Interviewer: We start with a nanobody against an FHA domain-containing protein from Cyanophyceae.

The target: MSQPTQPDSVTQLQAHQPRLVHVRTGTVVQIPRHQNVLLMGKPNDHLPPDINVAVFPDADVVSRIHARLVVQDAQLAIEDMGSTNGTYVNGQRLRPGERCSLQVGDWIALGKEDKVTFLLQQE

The starting binder: QVQLVESGGGLVRTGGSLRLSCAASGSIDRNSLIKWYRQAPGLQREWIATIVNRRLKLYASSVEGRFTGSRENEETVYLYLNNLEPEDTAVYYCEVLLVVSGQSYWGQGTQVTVSS

Here is the predicted structure of the unmutated complex.
């Protein structure tokens, strides 16, 4: 194997991956490192969501195509995809087309009244 | 192991207020969630609140605006019950969920009784 010596390779590859925790249930949603875009929503006839929120309580406030996570070099951002009830980051509703960067400790609500809310954590 | 002690329940008249506390001990870290539930006689246990930090607090619609949570530290959470109604009569429980392990711990509950 012709690799350079990398005593910190695990650290530089960010061994601690970001994840979403559904706040009401505590369910962990892993964010795959090799996927640049993850659709969030509910099953539909065309394309299943990457993060299926229909499994969570109160998902009736969530659109079939609600939001997407954009994953780029361990940086995470979220966009609303034209949802009926909006996408919120730390209580602030995103504007159409706005891409909002996320940091560990931020939370994302899909739809009104924080009914479907995820906390961004680092493992 | 996490041990939980709820306290602060009691008998109060309609319109009154109580402060519940959930004190956790043992191995709790900042990734843990502290959640409140209640169970009225003959009903299923109902989630009512999750208190994560000063800015992130979620409430069920049945209690929003009347109940307010406060997290003092990683081991103690308060739930302020205001403008209580007879329908709020229940045993109130706290749960600590250790998110990393998925392990959940529950207290024994504290009775809240709201009289007319």
């Amino acid at each position: 194997m012709s690799q350079p010596t990398q005593p910190d390779s695990v650290t530089q590859l960010q061994a601690h991956q970001p994840r979403l925790v559904h706040v009401r249930t505590g369910t962990v949603v892993q964010i795959p490192r090799h996927q640049n875009v993850l659709l969030m929503g509910k099953p539909n006839d065309h394309l299943p969501p990457d993060i299926n929120v229909a499994v969570f309580p109160d998902a009736d406030v969530v659109s079939r195509i609600h939001a997407r996570l954009v994953v780029q070099d361990a940086q995470l951002a979220i966009e609303d995809m034209g949802s009926t009830n909006g996408t919120y980051v730390n209580g602030q509703r995103l504007r159409p087309g706005e891409r909002c960067s996320l940091q560990v400790g931020d939370w994302i609500a899909l739809g009104k009244e924080d009914k479907v809310t995820f906390l961004l954590q680092q493992e | 192991q996490v041990q939980l002690v709820e306290s602060g329940g009691g008998l109060v008249r309609t319109g009154g207020s109580l402060r519940l506390s959930c004190a956790a001990s043992g191995s709790i870290d900042r990734n843990s969630l502290i959640k409140w539930y209640r169970q009225a006689p003959g009903l299923q246990r109902e989630w009512i609140a999750t208190i994560v930090n000063r800015r992130l607090k979620l409430y069920a619609s049945s209690v929003e605006g009347r109940f307010t949570g406060s997290r003092e530290n990683e081991e103690t959470v308060y739930l302020y019950l205001n403008n209580l109604e007879p329908e709020d009569t229940a045993v109130y429980y706290c749960e600590v969920l250790l998110v990393v392990s998925g392990q959940s711990y529950w207290g024994q509950g504290t009775q809240v009784t709201v009289s007319s």

How does it sit?

Designer: The structures and all effects on binding are computed predictions, not measurements. Numbering runs sequentially along each chain, with no antibody scheme. In the binder's CDR2 loop, Thr50 and Leu58 rest against target Val23, and Arg55 and Leu56 against target Trp107. Framework Trp47 lies on target Arg24, whose backbone takes a hydrogen bond from Lys35 in CDR1. Leu97 in CDR3 covers target Gly26. Each round mutates the template, meaning the best binder so far.

Interviewer: The first round makes Arg55Ala and Leu56Met, both at target Trp107, and Leu97Tyr at target Gly26. Will the target be bound less tightly?

Designer: Yes, far less tightly, by prediction. No reliable pose emerges, so the template stays. Alanine may cover too little of the tryptophan's ring, but the mutations cannot be judged separately.

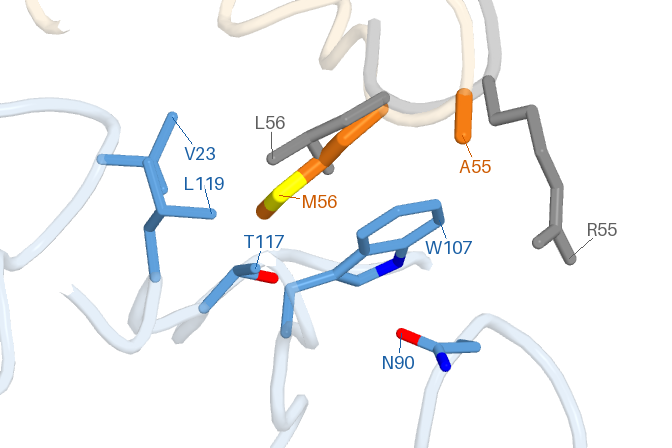
Leu56Met and Arg55Ala overlaid on the template's pose near target Trp107 and Asn90, with old side chains gray, new ones orange and target residues blue. Throughout, dashed lines are the polar contacts of just the one model drawn; the discussion ignores those that don't recur across predictions.

Interviewer: Binder Leu56, Leu58 and Leu97 meet target Trp107, Val23 and Gly26, respectively. Is binding better after Leu56Thr, Leu58Tyr and Leu97His, or not?

Designer: Not. It's predicted to be much worse, and the binder's placement is uncertain. Trading leucines for more polar side chains of different shapes plausibly spoils the hydrophobic fit.

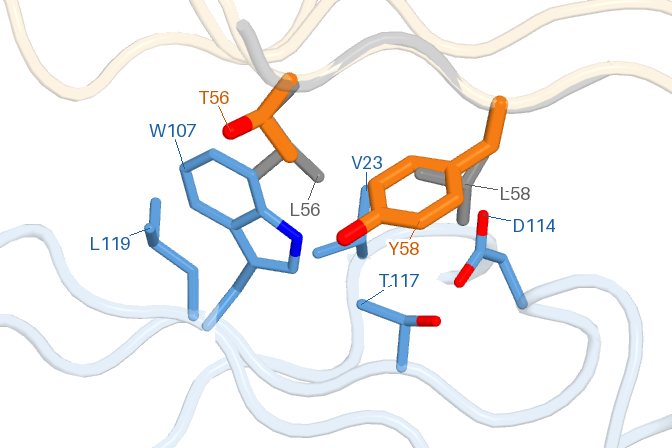
Leu58Tyr and Leu56Thr overlaid on the template's pose near target Val23 and Trp107.

Interviewer: Binder Asn31 grazes target Arg19, Gln121 and Gln122, while Thr50 and Arg55 lean on target Val23 and Trp107. How would binding shift with Asn31Gln, Thr50Trp and Arg55Phe?

Designer: It would likely weaken sharply, with no dependable pose predicted. One possibility is that tryptophan needs more room than the threonine's site offers.

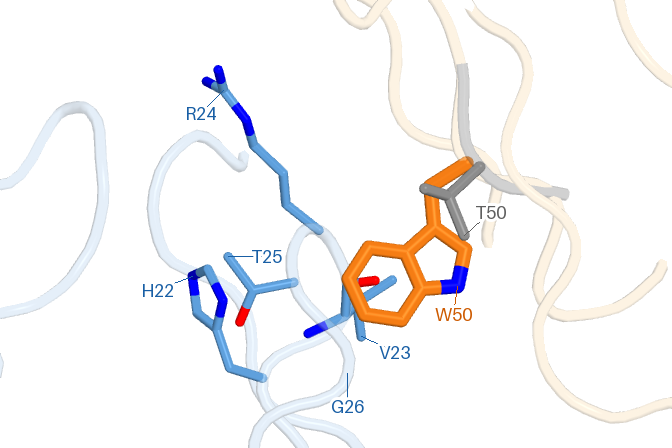
Thr50Trp overlaid on the template's pose near target Val23 and Arg24.

Interviewer: Asn31Thr changes that light contact near target Gln121, and Leu56Glu replaces the leucine on target Trp107. Will the hold be looser?

Designer: Yes, the predicted hold is far looser, and the new contacts are unclear. Placing a negative charge against a largely nonpolar ring could be costly.

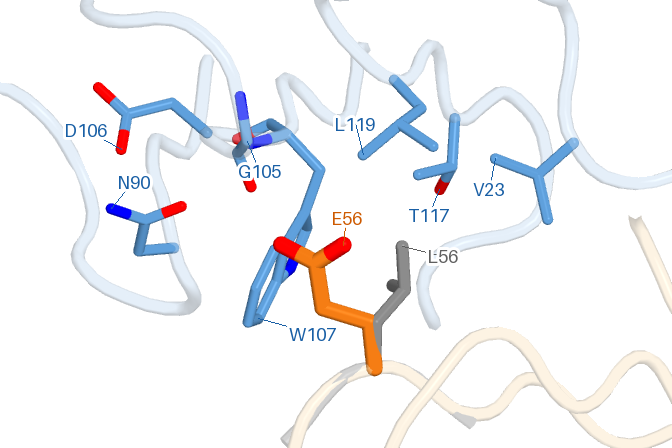
Leu56Glu overlaid on the template's pose near target Trp107 and Leu119.

Interviewer: Binder Leu33 brushes target Val21, Val23 and Gly26. Is binding better after Leu33Tyr, with Asn31Tyr near target Gln121 and Leu58Asn at target Val23, or not?

Designer: Not. Modelled binding is much worse, without a settled pose. The tyrosines may crowd the surface, and asparagine may be a poor partner for valine.

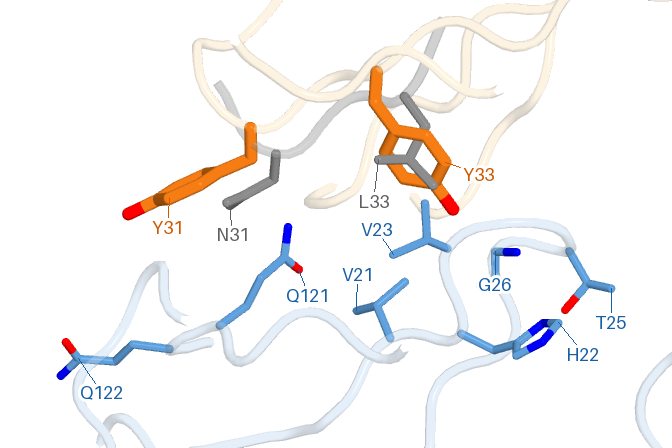
Leu33Tyr and Asn31Tyr overlaid on the template's pose near target Val21 and Gln121.

Interviewer: How would binding shift with Asn31His, again beside target Gln121, and Leu97Ala, which shortens the leucine over target Gly26?

Designer: It is expected to weaken greatly, and no pose is convincing. Glycine leaves the target's backbone exposed, and alanine may be too short to cover it.

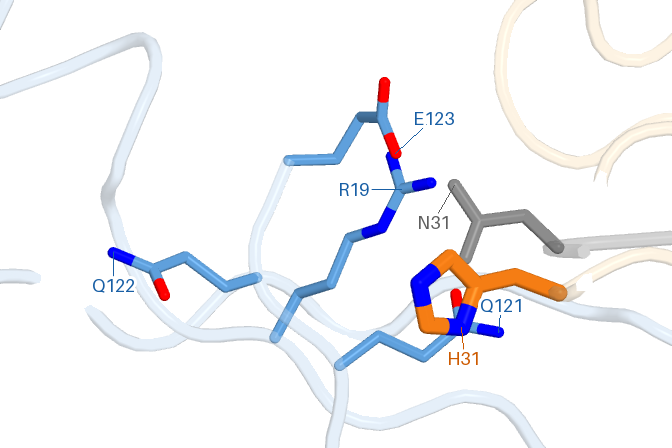
Asn31His near target Arg19, Gln121 and Gln122.

Interviewer: Binder Leu58 sits on target Val23, and Val99 skims target Arg19, Val21, Gly26, Val28 and Gln121. Will binding be less tight after Leu58Pro and Val99Ile?

Designer: Yes, though the predicted loss is smaller than in the earlier rounds. The pose is still doubtful. Proline might distort the binder's backbone, or isoleucine might fit awkwardly.

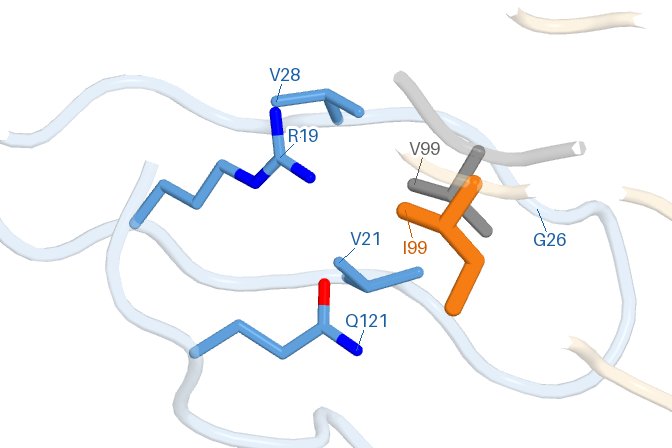
Val99Ile near target Arg19, Val21 and Gln121.

Interviewer: Binder Leu33 lightly meets the patch around target Val21, and Val100 just reaches target Arg19. Is binding better after Leu33Ile and Val100Lys, or not?

Designer: Not. It's computed to be far worse, with no trustworthy contacts. Repulsion between the new lysine and the target's arginine is one possible cause.

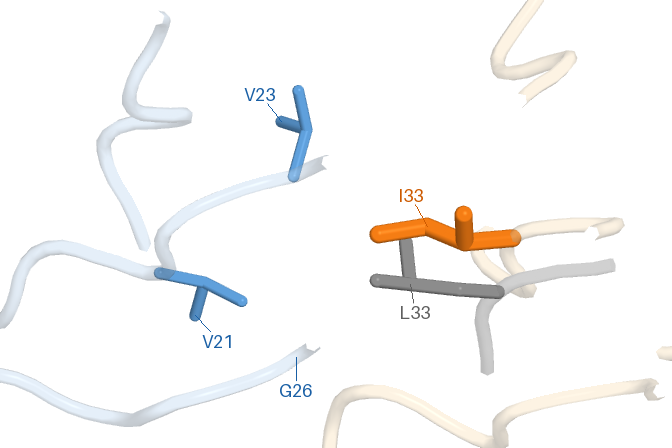
Leu33Ile near target Val21, Val23 and Gly26.

Interviewer: How would binding shift if the binder took on Thr50Ile, where it presses on target Val23, and Val99Tyr, where it skirts target Arg19 and Gln121?

Designer: It would likely weaken a great deal, and the prediction cannot place the binder reliably. Both mutations add bulk, perhaps more than these sites accept.

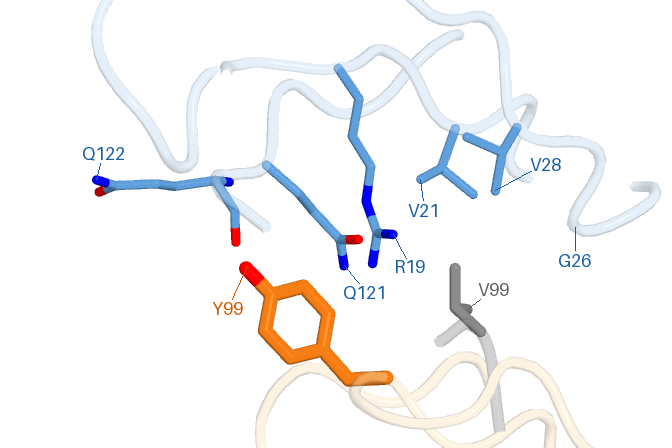
Val99Tyr overlaid on the template's pose near target Arg19, Val21 and Gln121.

Interviewer: Thr50Asp and Leu56Gly replace side chains lying against target Val23 and Trp107. Will the target be held less tightly?

Designer: Yes, much less tightly in the prediction, with the pose unresolved. Aspartate brings charge to a nonpolar neighbour and glycine removes a side chain altogether, so either could hurt.

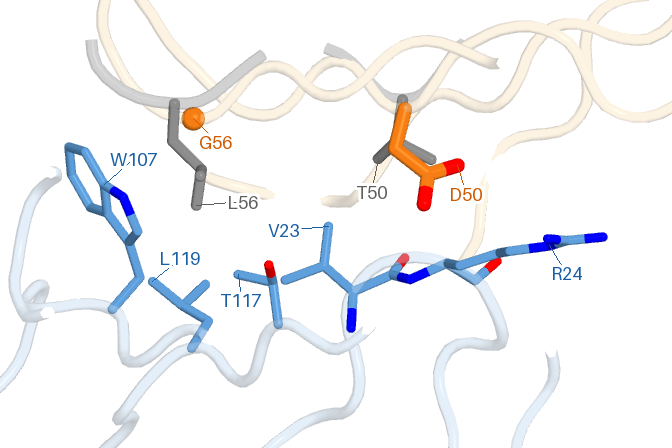
Leu56Gly and Thr50Asp overlaid on the template's pose near target Val23 and Trp107.

Interviewer: Arg55Ala and Leu56Met return at target Trp107, now with Leu97Ile at target Gly26. Is binding better, or not?

Designer: Not. Predicted binding is again far worse, with no clear pose. Losing with either tyrosine or isoleucine at binder position 97 casts suspicion on the shared pair, though both replacements there could also be harmful.

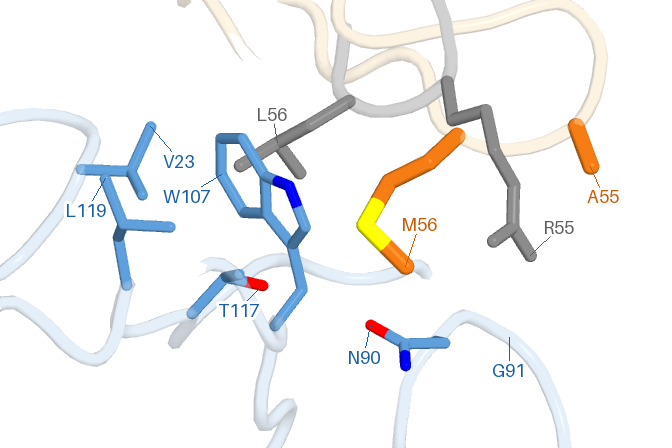
Leu56Met and Arg55Ala near target Asn90, Trp107 and Leu119.

Interviewer: How would binding shift with Thr50Met, at the contact with target Val23, and Val100Ile, at the faint one with target Arg19?

Designer: It is expected to fall steeply, and the arrangement is uncertain. Every replacement of binder Thr50 so far accompanies a loss, suggesting that its small size or hydroxyl matters.

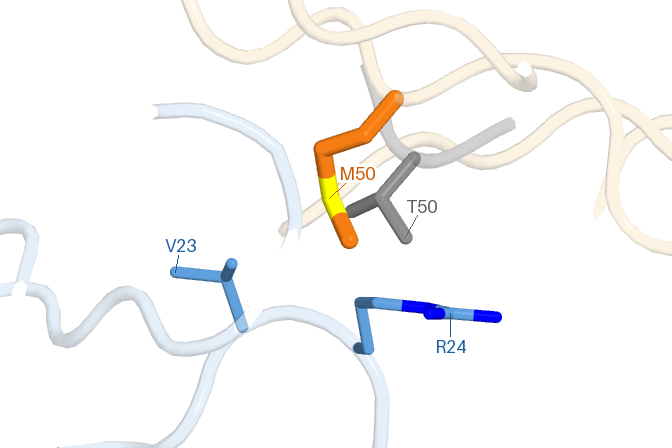
Thr50Met near target Val23 and Arg24.

Interviewer: Binder Leu33 brushes target Val21, Lys35 bonds to the backbone of target Arg24, and Arg55 lies on target Trp107. Will binding be less tight after Leu33Ala, Lys35Leu and Arg55Lys?

Designer: Yes, far less tight as modelled, with no credible pose. Leucine's side chain cannot supply lysine's hydrogen bond, which may contribute. The starting design remains the template.

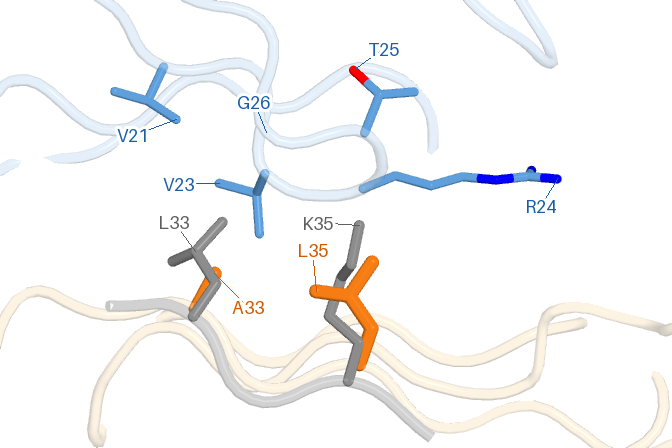
Lys35Leu and Leu33Ala overlaid on the template's pose near target Val21 and Arg24.

Interviewer: Binder Asn53 has no consistent partner, and Leu58 rests on target Val23. Is binding better after Asn53His and Leu58Val, or not?

Designer: Better, yes, by prediction, and both enter the template. The new His53 lies against target Trp107, while Val58 keeps the contact with target Val23. Added ring contact and a compact hydrophobic fit could each help, but neither is isolated.

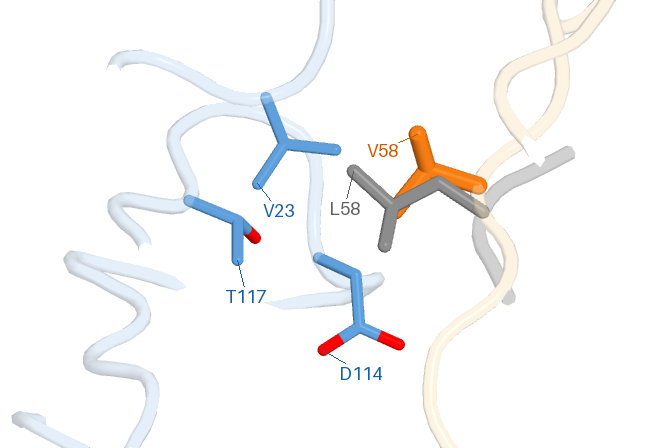
Leu58Val near target Val23, Asp114 and Thr117.

Interviewer: In this template, Leu33 grazes target Val21, His22, Val23 and Gly26, while Arg55 and Leu97 still cover target Trp107 and Gly26. How would binding shift with Leu33Met, Arg55Lys and Leu97Gln?

Designer: It would probably not shift. The prediction is about level, so the template stays. Binder Met33 settles against target Val21 and Val23, and Lys55 against target Trp107. Binder Gln97 both covers target Gly26 and hydrogen-bonds to its backbone, and the backbone of binder Val100 gains a bond to target Arg19. These contacts don't explain the lack of improvement.

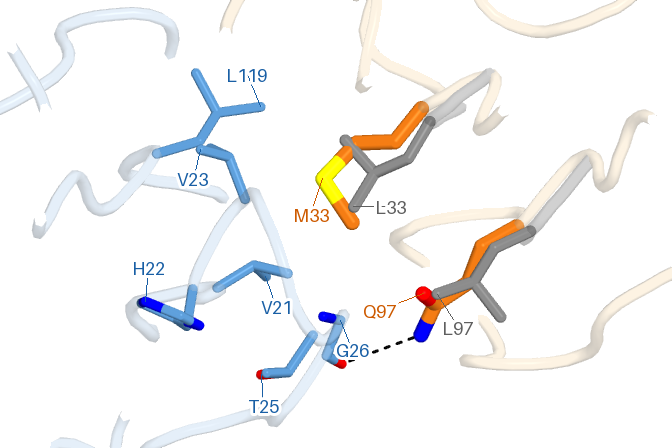
Leu33Met and Leu97Gln near target Val21, Val23 and Gly26.

Interviewer: Leu56Met and Leu97Tyr replace the leucines on target Trp107 and Gly26, and Val100Leu alters the slight touch on target Arg19. Will the grip be looser?

Designer: Yes, the computed grip is far looser, with no reliable placement. The first two mutations have appeared only in losing variants, so their shapes may fit poorly, though the blame cannot be divided.

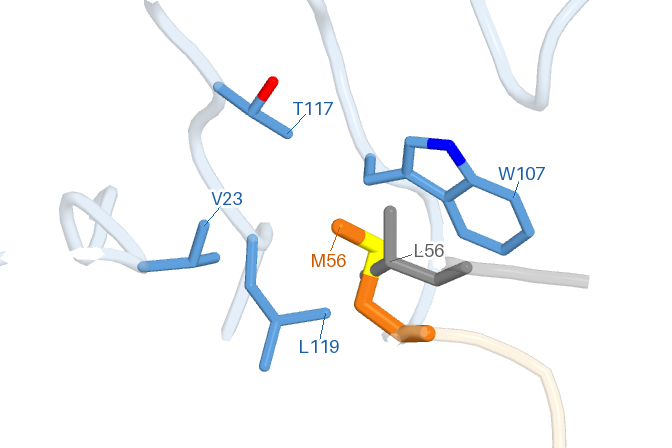
Leu56Met near target Trp107, Thr117 and Leu119.

Interviewer: Binder Val99 now hydrogen-bonds through its backbone to target Arg19 and rests against target Val21 and Gln121. Binder Val100 only brushes that arginine. Is binding better after Val99Thr and Val100Ser, or not?

Designer: Better, yes, as modelled, and both carry forward. The new Thr99 hydrogen-bonds to target Arg19 and Gln121 while staying against target Val21, and Ser100 still only brushes the arginine. Threonine keeps valine's shape but adds a hydroxyl, which plausibly suits this partly polar patch. Serine may contribute too.

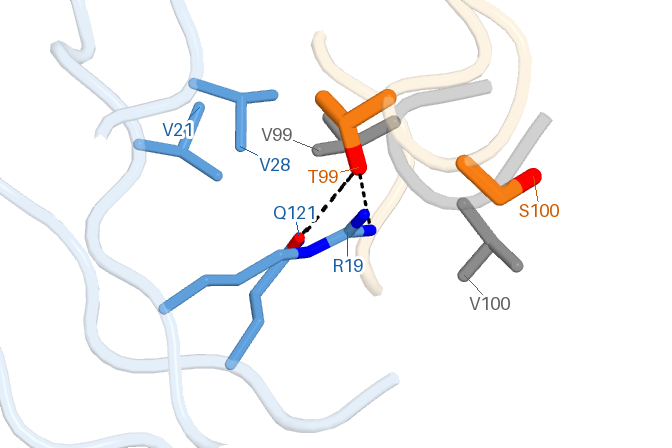
Val99Thr and Val100Ser near target Arg19, Val21 and Gln121.

Interviewer: Binder Val52 lightly touches target Val23 and Leu119, while binder Ser101 and Gly102 have no lasting contact. How would binding shift with Val52Ile, Ser101Thr and Gly102Gln?

Designer: It would probably strengthen, the prediction says, and all three join the template. The new Gln102 hydrogen-bonds to the backbone of target Gly26, Ile52 just reaches target Leu119, and Thr101 finds no steady partner. Glutamine's reach offers a plausible explanation, although its share is unknown.

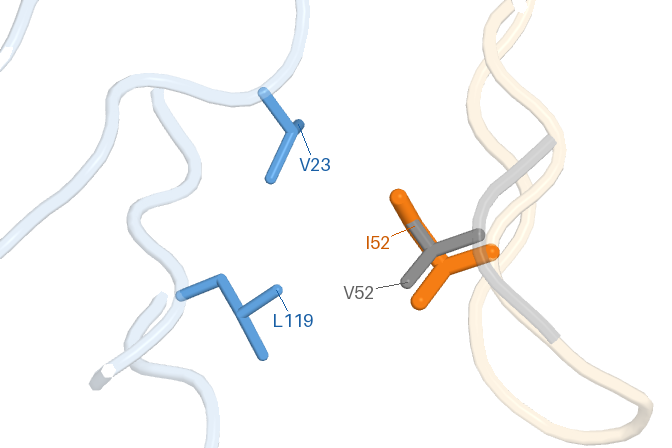
Val52Ile near target Val23 and Leu119.

Interviewer: Which design is best overall?

Designer: That template, carrying Val52Ile, Asn53His, Leu58Val, Val99Thr, Val100Ser, Ser101Thr and Gly102Gln. Its predicted binding is far better than the starting design's, and its interface is modelled with confidence.

Its sequence: QVQLVESGGGLVRTGGSLRLSCAASGSIDRNSLIKWYRQAPGLQREWIATIIHRRLKVYASSVEGRFTGSRENEETVYLYLNNLEPEDTAVYYCEVLLTSTQQSYWGQGTQVTVSS

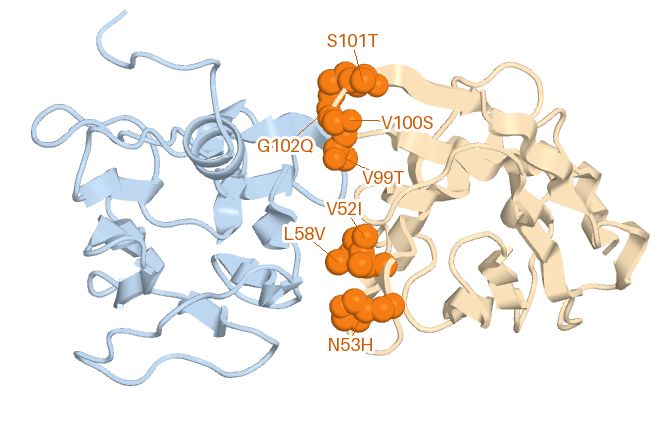
The whole final complex, with the target pale blue, the binder pale orange and side chains that differ from the start as orange spheres.

Interviewer: What does this target want from a binder?

Designer: The predictions favor snug packing around target Trp107 and Val23. Binder His53, Arg55 and Leu56 offer the tryptophan a ring, a long side chain and a hydrophobic one, while compact Thr50 and Val58 meet the valine. Binder Trp47 covers target Arg24, and Leu97 covers target Gly26.

They also favor hydrogen bonds to the target's backbone: binder Lys35 to target Arg24 and Thr25, Thr50 to target Val23, Arg55 to target Asn90, and Gln102 to target Gly26. Small, polar binder Thr99 engages target Arg19 and Gln121, with binder Asn31 also meeting that glutamine. Target Lys115 takes a hydrogen bond from framework Ser61 and a salt bridge from framework Glu64.

Because mutations always come in groups here, the warnings are tentative. The predictions favor keeping the binder's Asn31, Lys35, Thr50 and Leu56, and avoiding rings at its position 97 or anything larger than valine at 99 and 100.